Fitting a minibinder to a helical surface of a repressor protein

The target was a repressor protein, or possibly one domain of it, and the binder was a minibinder of 92 residues. Every structure and outcome here is a computational prediction, and none comes from an assay.

Target sequence: MTILDRIRSLANDRKVTLAELERNLNFSNGSLRKWETSTPSGDKIEKIADYFNVSVDYLLGRTKNPYTSNDDLMNTQELETLIMFRKETEDMSDDEKERFNKALFSMMKNARALAKDDSFWK

Starting design: SKKKLFVIKKYAEEAASLLRELYPGDDLEVKLKIEIGPDGVKVKVSVKIGDNVHRLNIDLSKDIDEEEFLSELFRIIAFYFLVALDIRRRRQ

The predicted pose of the binder on its target:
């Protein structure tokens, strides 16, 4: 599964065409199709990840979880939390799932940043 | 270290604030108790919503490594997420 395949899936879920995505991110028309066979720049990957509120590692296929980085090994509690979230939100509307996803991702991202702060471990 | 305690305290306070944004009603009660001892710190969180009480107990050793510290932060996150779902279900 390529990075473009993952972008197509995310775009389809959000009802956004690739052309709309290119315009919204100020990318050249048709430029996303080049990513099927070539590696995009890091800044462009980051813009896509930010637009869909997913991790760069998910876009690169380094993890199957859109909200975790494969560079930080997924710990058992993190995995259990994500599994619990999926089960507990099955009956929610797409809008409400997205709201909870953003809150959960933000809290987990902040926790990782705090845990990696060198001043904690000196 | 005081920095680990500060992070846990800040995280618990921010999560409580998030719960209040999700549930502005008067029947949400949040108790946060921090006990500092010679070998570490204990954090007890109790959230009452109507007749239902959610409790979280964290025992943070001063020798805790980065991975265990992160796991405790994720336990706080999971706890507040479960409470948020209880809030949502009561509003239905």
């Amino acid at each position: 599964m390529t990075i473009l395949d993952r972008i197509r899936s995310l775009a389809n879920d959000r009802k956004v065409t690739l052309a709309e995505l290119e315009r919204n991110l100020n990318f050249s028309n048709g430029s996303l199709r080049k990513w099927e066979t070539s590696t995009p720049s890091g800044d462009k990957i980051e813009k896509i990840a930010d637009y869909f509120n997913v991790s760069v590692d998910y876009l690169l296929g380094r993890t199957k979880n859109p909200y975790t980085s494969n560079d930080d090994l997924m710990n058992t509690q993190e995995l259990e939390t994500l599994i619990m979230f999926r089960k507990e939100t099955e009956d929610m509307s797409d809008d409400e799932k997205e709201r909870f996803n953003k809150a959960l991702f933000s809290m987990m991202k902040n926790a990782r940043a705090l845990a990696k702060d060198d001043s904690f471990w000196k | 270290s005081k920095k680990k305690l500060f992070v846990i305290k800040k995280y618990a306070e921010e999560a409580a604030s998030l719960l209040r944004e999700l549930y502005p009603g008067d029947d949400l009660e949040v108790k946060l108790k921090i006990e500092i001892g010679p070998d570490g710190v204990k954090v007890k969180v109790s959230v009452k919503i109507g007749d239902n009480v959610h409790r979280l107990n964290i025992d943070l050793s001063k020798d805790i490594d980065e991975e265990e510290f992160l796991s405790e932060l994720f336990r706080i996150i999971a706890f507040y997420f479960l409470v948020a779902l209880d809030i949502r279900r009561r509003r239905q």

The starting design laid two helices against a largely helical site. From the binder's first helix, V7 and Y11 met the target's L114, F120 and neighbouring residues. Along its second helix, L70, F74, I77, F81 and L85 followed a mostly nonpolar strip that included the target's A111, M108, M107, F85 and F100. Near the end of that helix, the binder's R88 and R89 formed salt bridges with the target's E96 and E88, respectively. Each round edited the best design so far, called the parent.

1. The first round changed I to F at position 77 and F to V at position 81, and the variant was predicted to bind more weakly. The binder's I77 had rested on the target's M107 and M108, and its F81 on M84, F85 and F100. The variant could not be placed reliably, so crowding at 77 and a gap at 81 were only possible explanations. The starting design remained the parent.

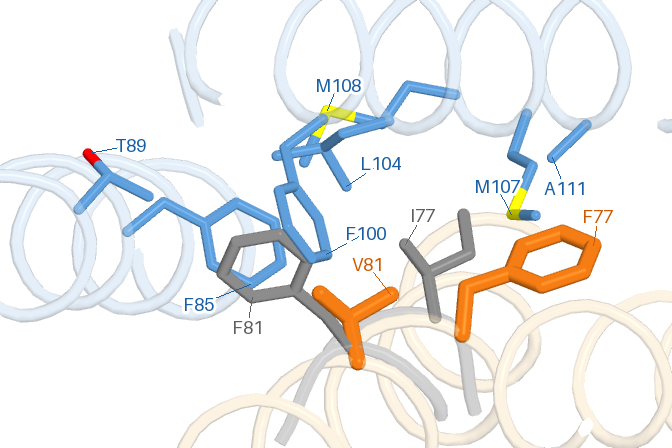
I to F at position 77 and F to V at position 81 near the target's F85, F100, M107 and M108, with old side chains gray, new ones orange and target residues blue. Here and below, any dashes link polar atoms that lie close in one sampled model; the text follows the consensus of the predictions, so the two can differ.

2. Three edits came together: Y to F at position 11, L to A at position 70 and F to Y at position 81. Predicted binding was weaker, and they were dropped. Phenylalanine lacked the hydroxyl with which the binder's Y11 could hydrogen-bond to the target's backbone at M107 and A111. Alanine offered less surface to the target's A111, R112 and A115, while tyrosine added a polar group at a greasy site. With no dependable pose, these possible costs could not be separated.

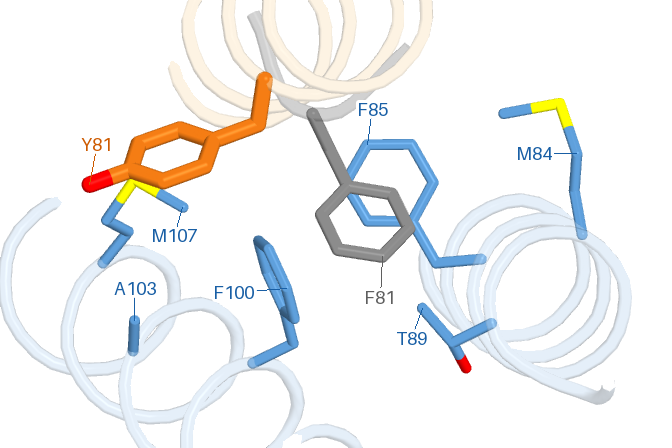
F to Y at position 81, with the target's M84, F85, F100 and M107.

3. With A to S at position 15, L to P at position 18 and F to Y at position 74, the design was predicted to bind more tightly and became the parent. The binder's S15 only grazed the target's M107, as alanine had, and Y74 kept the old ring's contacts with Q77, E78 and M108. Where leucine had hardly reached the target, P18 lay against its A103 and M107. The binder's L22 also met the target's R99 and A103, with a backbone hydrogen bond to R99. Proline often bends a helix, so the first helix may have settled closer, though no edit was tested alone.

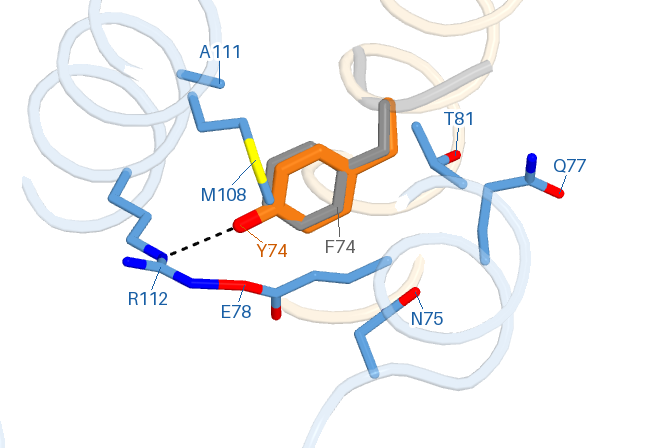
F to Y at position 74, with the target's N75, Q77, E78 and M108.

4. Next came V to L at position 7, Y to M at position 11 and F to M at position 81. Tighter binding was predicted, and all three were kept. The binder's L7 retained the target's L114 and F120, and M11 retained N110, A111 and L114 while giving up tyrosine's remaining hydrogen bond. At 81, methionine still met the target's F85 and F100 but exchanged M84, E88 and T89 for L104 and M107. A flexible nonpolar chain may have suited this hollow better than a rigid ring, but the gain belonged to the set.

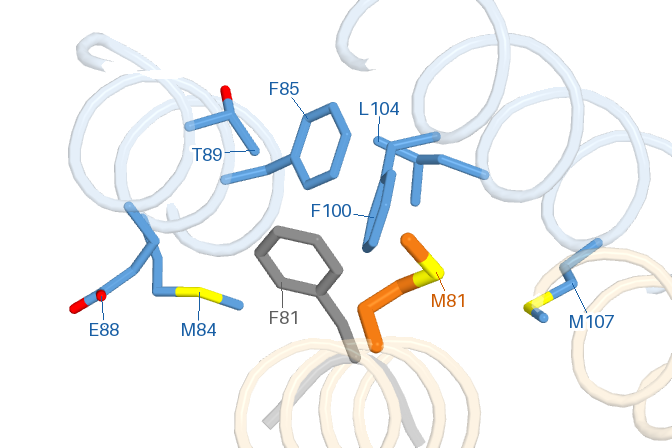
F to M at position 81, with the target's F85, F100, L104 and M107.

5. A variant with S to D at position 15, S to G at position 71 and R to Q at position 75 was predicted to bind more weakly and was set aside. The binder's Q75 still touched the target's Q77, but G71 lost serine's hydrogen bond to N75, and D15 put a charge against the nonpolar M107. That charge, or glycine's tendency to loosen a helix, could have been costly.

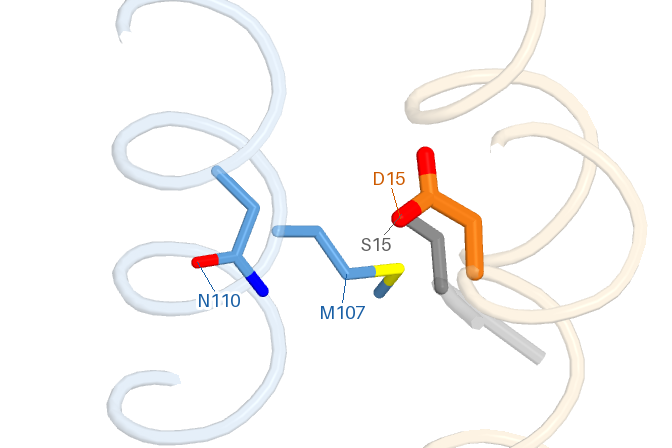
S to D at position 15, beside the target's M107 and N110.

6. Changing S to R at position 15 and L to M at position 22 weakened predicted binding, so the parent stood. The binder's R15 scarcely reached the target's M107. L22 had lain against the target's R99, F100 and A103, whereas M22 made no lasting contact, and the binder's P18 lost A103 as well. This end of the first helix appeared to have lifted away.

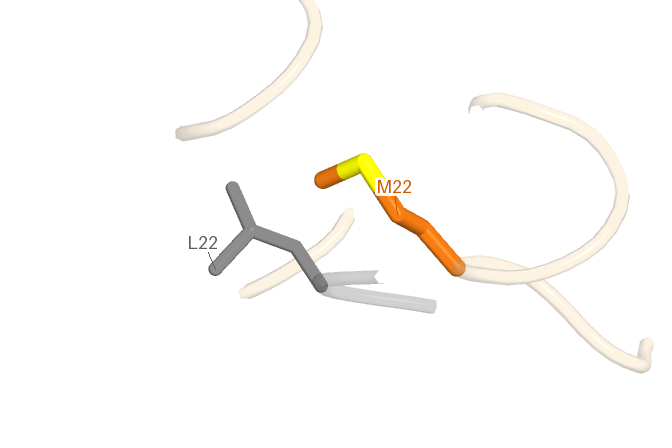
L to M at position 22, with the old binder laid onto the new pose and no target residue near enough to draw.

7. This round combined S to K at position 71, Y to W at position 80 and L to Y at position 85. The variant was predicted to bind far more weakly and was discarded. In the parent, S71 had hydrogen-bonded to the target's N75, Y80 had leaned on M107, and L85 had sat against E88 and F100. All three replacements were larger and may have crowded the interface, although the pose was too uncertain to show it.

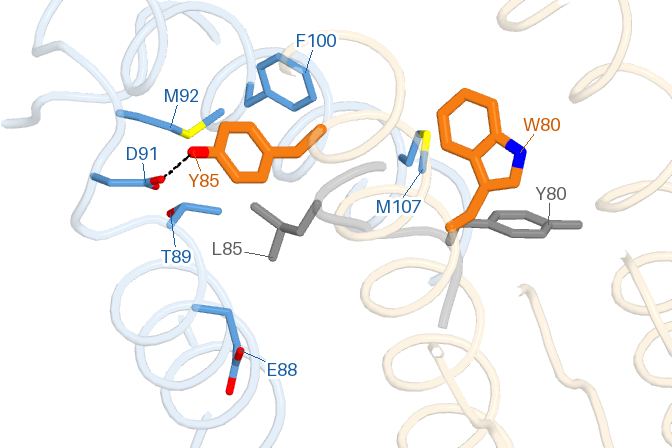
L to Y at position 85 and Y to W at position 80, with the target's E88, M92, F100 and M107.

8. After P to Q at position 18 and L to R at position 22, predicted binding fell sharply, and neither edit was retained. The old side chains had covered the target's A103, M107, R99 and F100. Both replacements were polar, and arginine would have brought a positive charge near the target's R99. No trustworthy pose emerged to check that reading.

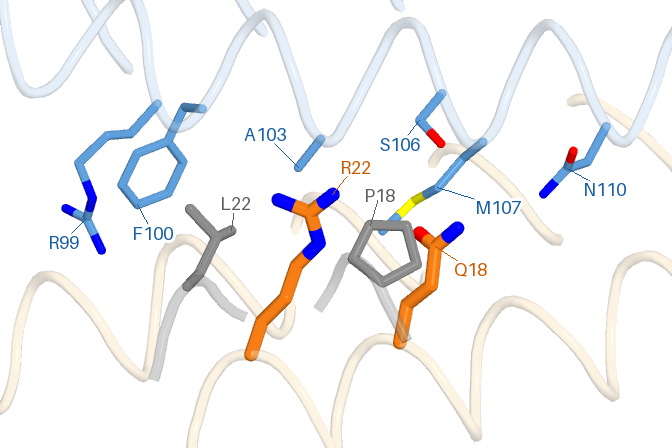
L to R at position 22 and P to Q at position 18, laid onto the parent's pose near the target's R99, F100, A103 and M107.

9. A single edit, I to V at position 77, gave a design predicted to bind more tightly, and it was carried forward. Valine kept isoleucine's contacts with the target's M107 and M108, and the binder's M81 now also reached the target's A103. Removing one carbon may have let the helix sit closer, a reading consistent with the weaker prediction when phenylalanine was tried here in round 1.

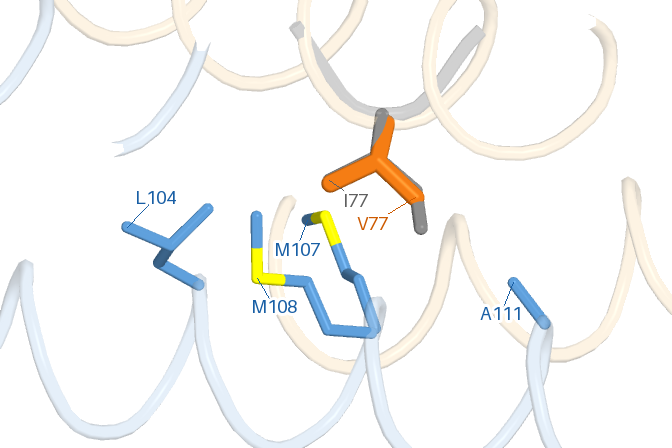
I to V at position 77, with the target's L104, M107, M108 and A111.

10. The edits were P to R at position 18, L to V at position 73 and Y to H at position 74. Much weaker binding was predicted, and the parent was unchanged. Its P18 had touched the target's A103, S106 and M107, and its L73 had covered A111 and L114. Its Y74 had stretched from the target's E78 to M108 and hydrogen-bonded to R112. Lost nonpolar cover was a plausible cause, but the variant's placement was unresolved.

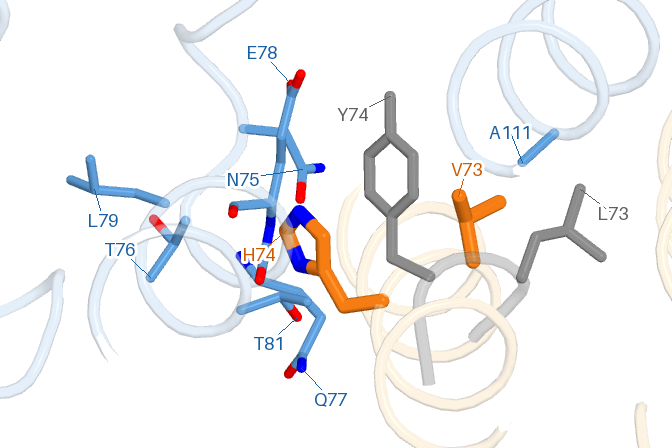
Y to H at position 74 and L to V at position 73, laid onto the parent's pose near the target's Q77, E78 and A111.

11. With E to S at position 66, Y to D at position 80 and R to K at position 88, the binder was predicted to bind far more weakly, and the edits were abandoned. Its K88 preserved arginine's contacts, including the salt bridge to the target's E96. S66 kept the target's W121 but lost A115, and the binder's K4 and I8 lost the target's F120. D80 still touched the target's M107, and a carboxylate against this nonpolar side chain was the likeliest penalty, though it was not isolated.

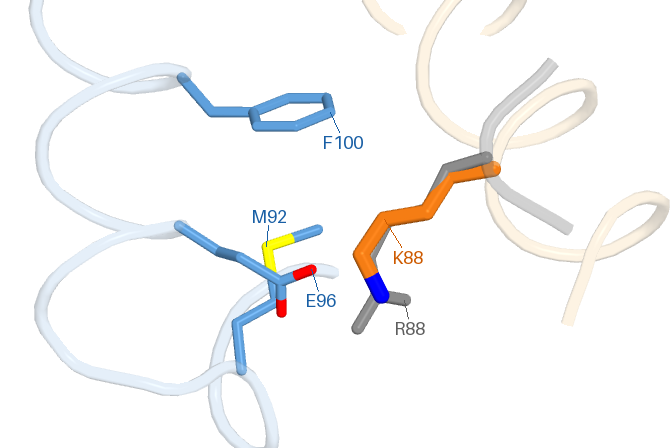
R to K at position 88, with the target's M92, E96 and F100.

12. L to A at position 7, I to K at position 8 and L to Y at position 85 together brought a large drop in predicted binding and were not adopted. The binder's L7 and I8 had both rested on the target's F120, to which alanine and lysine would offer less nonpolar bulk. Its L85 had met the target's F85, E88 and F100. As in round 7, tyrosine at 85 accompanied an undefined pose, which cast suspicion on it without proving it responsible.

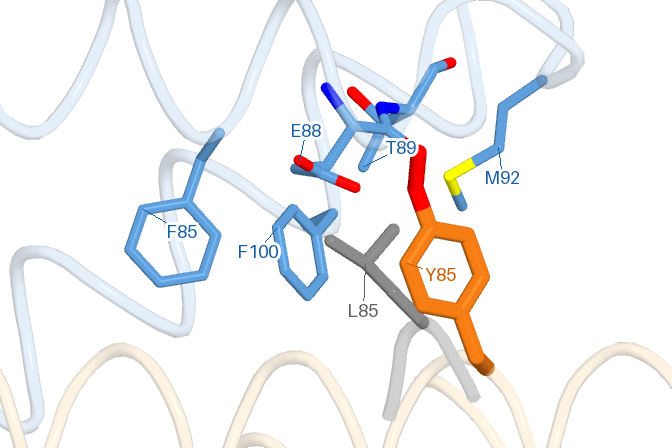
L to Y at position 85, with the target's F85, E88, M92 and F100.

13. The pair G to D at position 25 and V to A at position 41 left predicted binding about the same, and the parent was retained. These binder positions lay in a loop and a strand, and neither held on to the target before or after. Contacts shifted elsewhere, with gains and losses that apparently balanced.

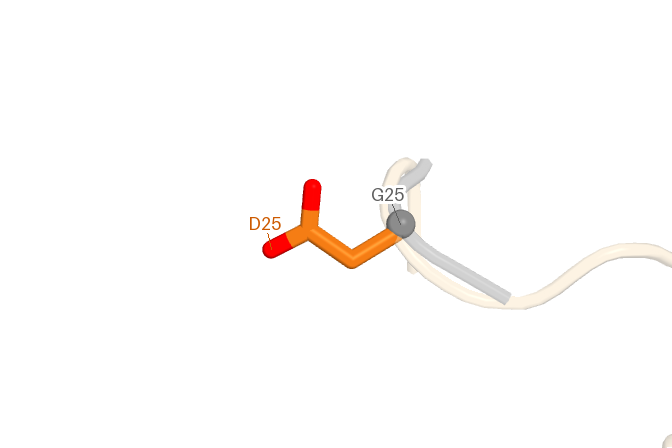
G to D at position 25, with the old binder laid onto the new pose and no target residue within drawing range.

14. Three loop edits, Y to L at position 23, I to V at position 64 and D to E at position 65, gave weaker predicted binding and went no further. The binder's residues 64 and 65 only brushed the target's W121 in either form. Y23 had reached the target's F100, which leucine did not, and the binder's Y74 lost its hydrogen bond to the target's R112. Either loss may have mattered.

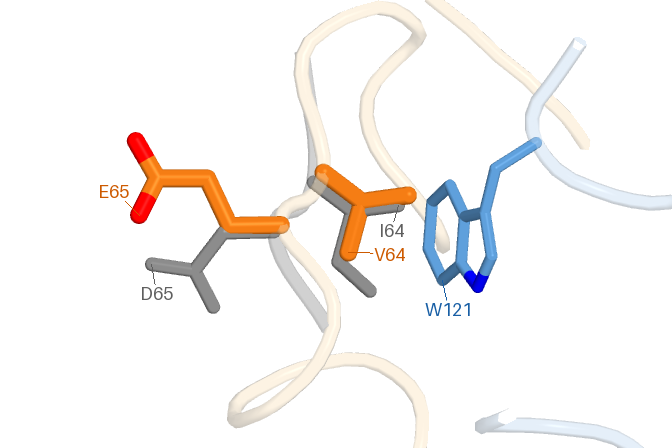
I to V at position 64 and D to E at position 65, beside the target's W121.

15. The design carrying Y to L at position 74 and A to T at position 78 was predicted to bind more tightly and replaced the parent. Its L74 kept the target's Q77, E78 and M108 but gave up N75, A111 and the hydrogen bond to R112. T78 met the target's F85, where alanine had met T81. Elsewhere, the binder's L70 reached the target's E78, and its R88 gained a salt bridge to D91. Less bulk at 74 and slightly more at 78 may have seated the helix better.

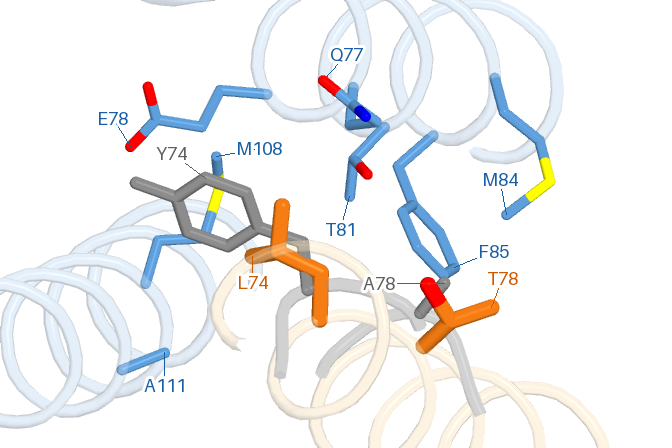
Y to L at position 74 and A to T at position 78, with the target's Q77, E78, T81, F85 and M108.

16. This variant had L to D at position 22, L to V at position 73 and T to M at position 78. It was predicted to bind much more weakly and was dropped. Aspartate removed the nonpolar surface that had met the target's R99 and A103. Valine shortened the reach toward the target's A111 and L114, as in round 10, and methionine added bulk by F85. The pose was too doubtful to single out a cause.

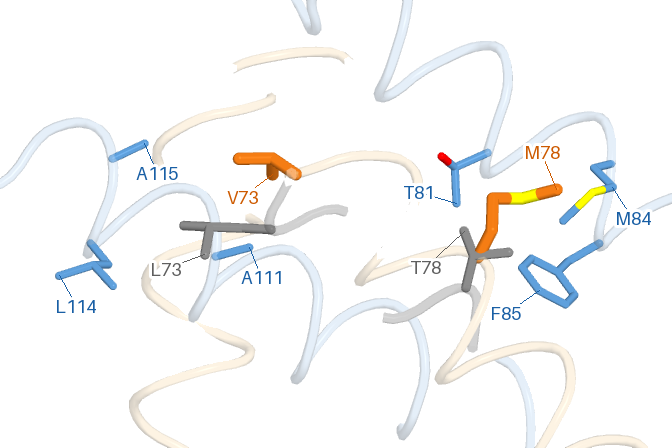
T to M at position 78 and L to V at position 73, laid onto the parent's pose near the target's F85, A111 and L114.

17. For K to I at position 4, P to I at position 18 and L to Q at position 22, predicted binding was essentially unchanged, and the parent stayed. The binder's I18 added the target's S106 to A103 and M107. Q22 kept the backbone hydrogen bond to the target's R99 and also touched K102, so a neutral polar residue appeared tolerable there. Perhaps offsetting these gains, the binder's I4 and I8 drew back from the target's F120.

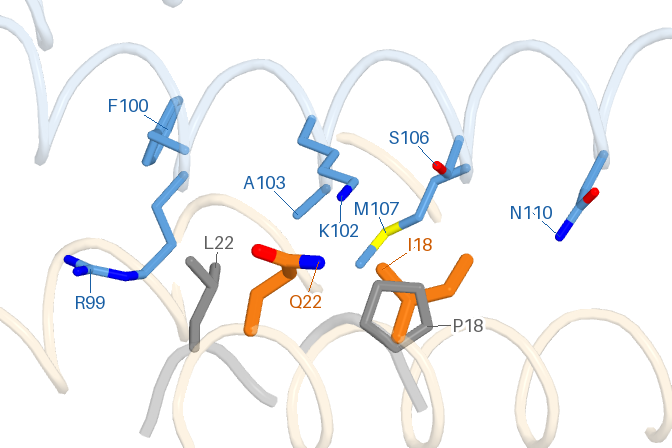
L to Q at position 22 and P to I at position 18, with the target's R99, K102, A103, S106 and M107.

18. E to R at position 21, L to E at position 22 and Y to F at position 80 made predicted binding far weaker, and none was kept. The binder's E21 had only skimmed the target's R99, which arginine might repel, and phenylalanine removed a hydroxyl from the ring beside the target's M107. As with the earlier charged residues at 22, no reliable pose was found, although each had come with other edits.

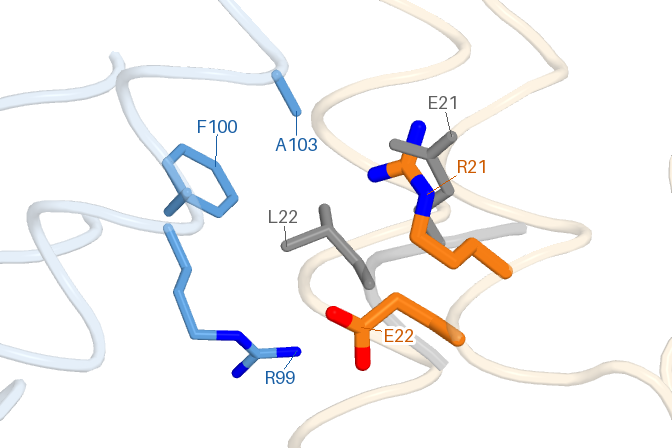
L to E at position 22 and E to R at position 21, laid onto the parent's pose near the target's R99, F100 and A103.

19. The edits P to I at position 18, R to D at position 75 and R to W at position 88 yielded a design predicted to bind more tightly, and all were kept. The binder's I18 again covered the target's A103, S106 and M107. D75 hydrogen-bonded to the target's Q77, where arginine had made no lasting contact. W88 gave up salt bridges to the target's D91 and E96, but laid its ring against D91, M92 and E96 and hydrogen-bonded to E96. The binder's K4 and L7 left the target's F120, and K4 paired with D118. Since I18 had brought no net gain in round 17, the other edits may have mattered more, but none was isolated.

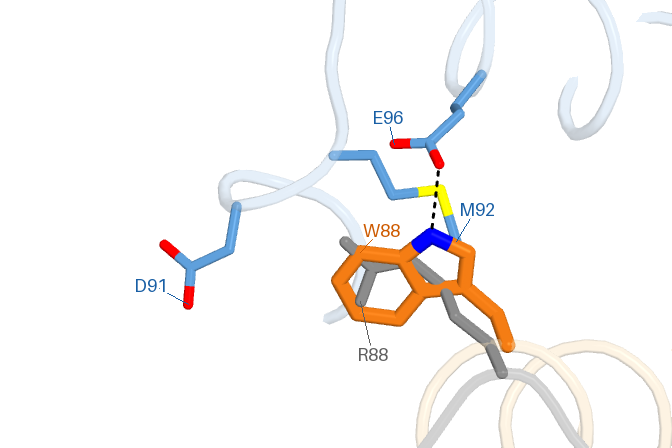
R to W at position 88, with the target's D91, M92 and E96.

The design from round 19 was the best overall. It was predicted to bind far more tightly than the start, with a confidently modelled interface, and differed from it at L7, M11, S15, I18, L74, D75, V77, T78, M81 and W88.

Final design: SKKKLFLIKKMAEESASILRELYPGDDLEVKLKIEIGPDGVKVKVSVKIGDNVHRLNIDLSKDIDEEEFLSELLDIVTFYMLVALDIWRRRQ

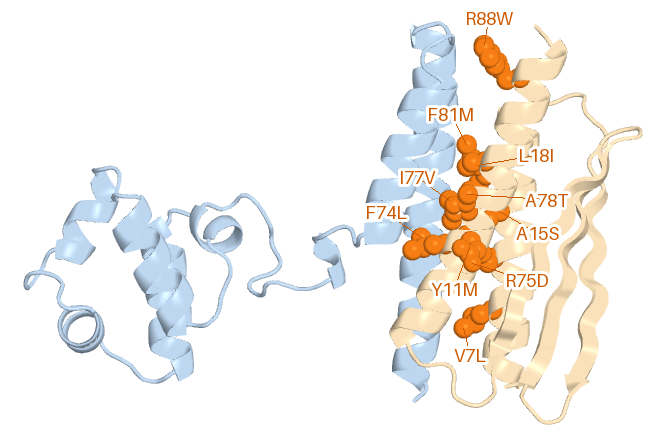
The whole final complex, with the target pale blue, the binder pale orange and the side chains that differ from the start as orange spheres.

The predictions favored a closely fitted nonpolar face on the binder's second helix. It had leucines at 70 and 73 over the target's A111, leucine at 74 by Q77 and E78, and a small valine at 77 on M107 and M108, the only gain traced to a single edit. Compact threonine at 78 met the target's F85, flexible methionine at 81 lay among F85, F100, L104 and M107, and an aromatic ring at 80 flanked M107. On the first helix, the favored arrangement put M11, a small S15 and I18 along the target's M107, with uncharged L22 by R99 and F100.

Polar pairings were favored at the edges: the binder's K4 with the target's D118, S71 and D75 with Q77, and R89 with E88. At binder position 88, tryptophan offered both a broad surface for the target's M92 and a hydrogen bond to E96. The predictions argued against charges at binder positions 15, 18, 22 and 80, large rings at 77 and 85, and shortening L73, although each of these warnings came from edits made in combination.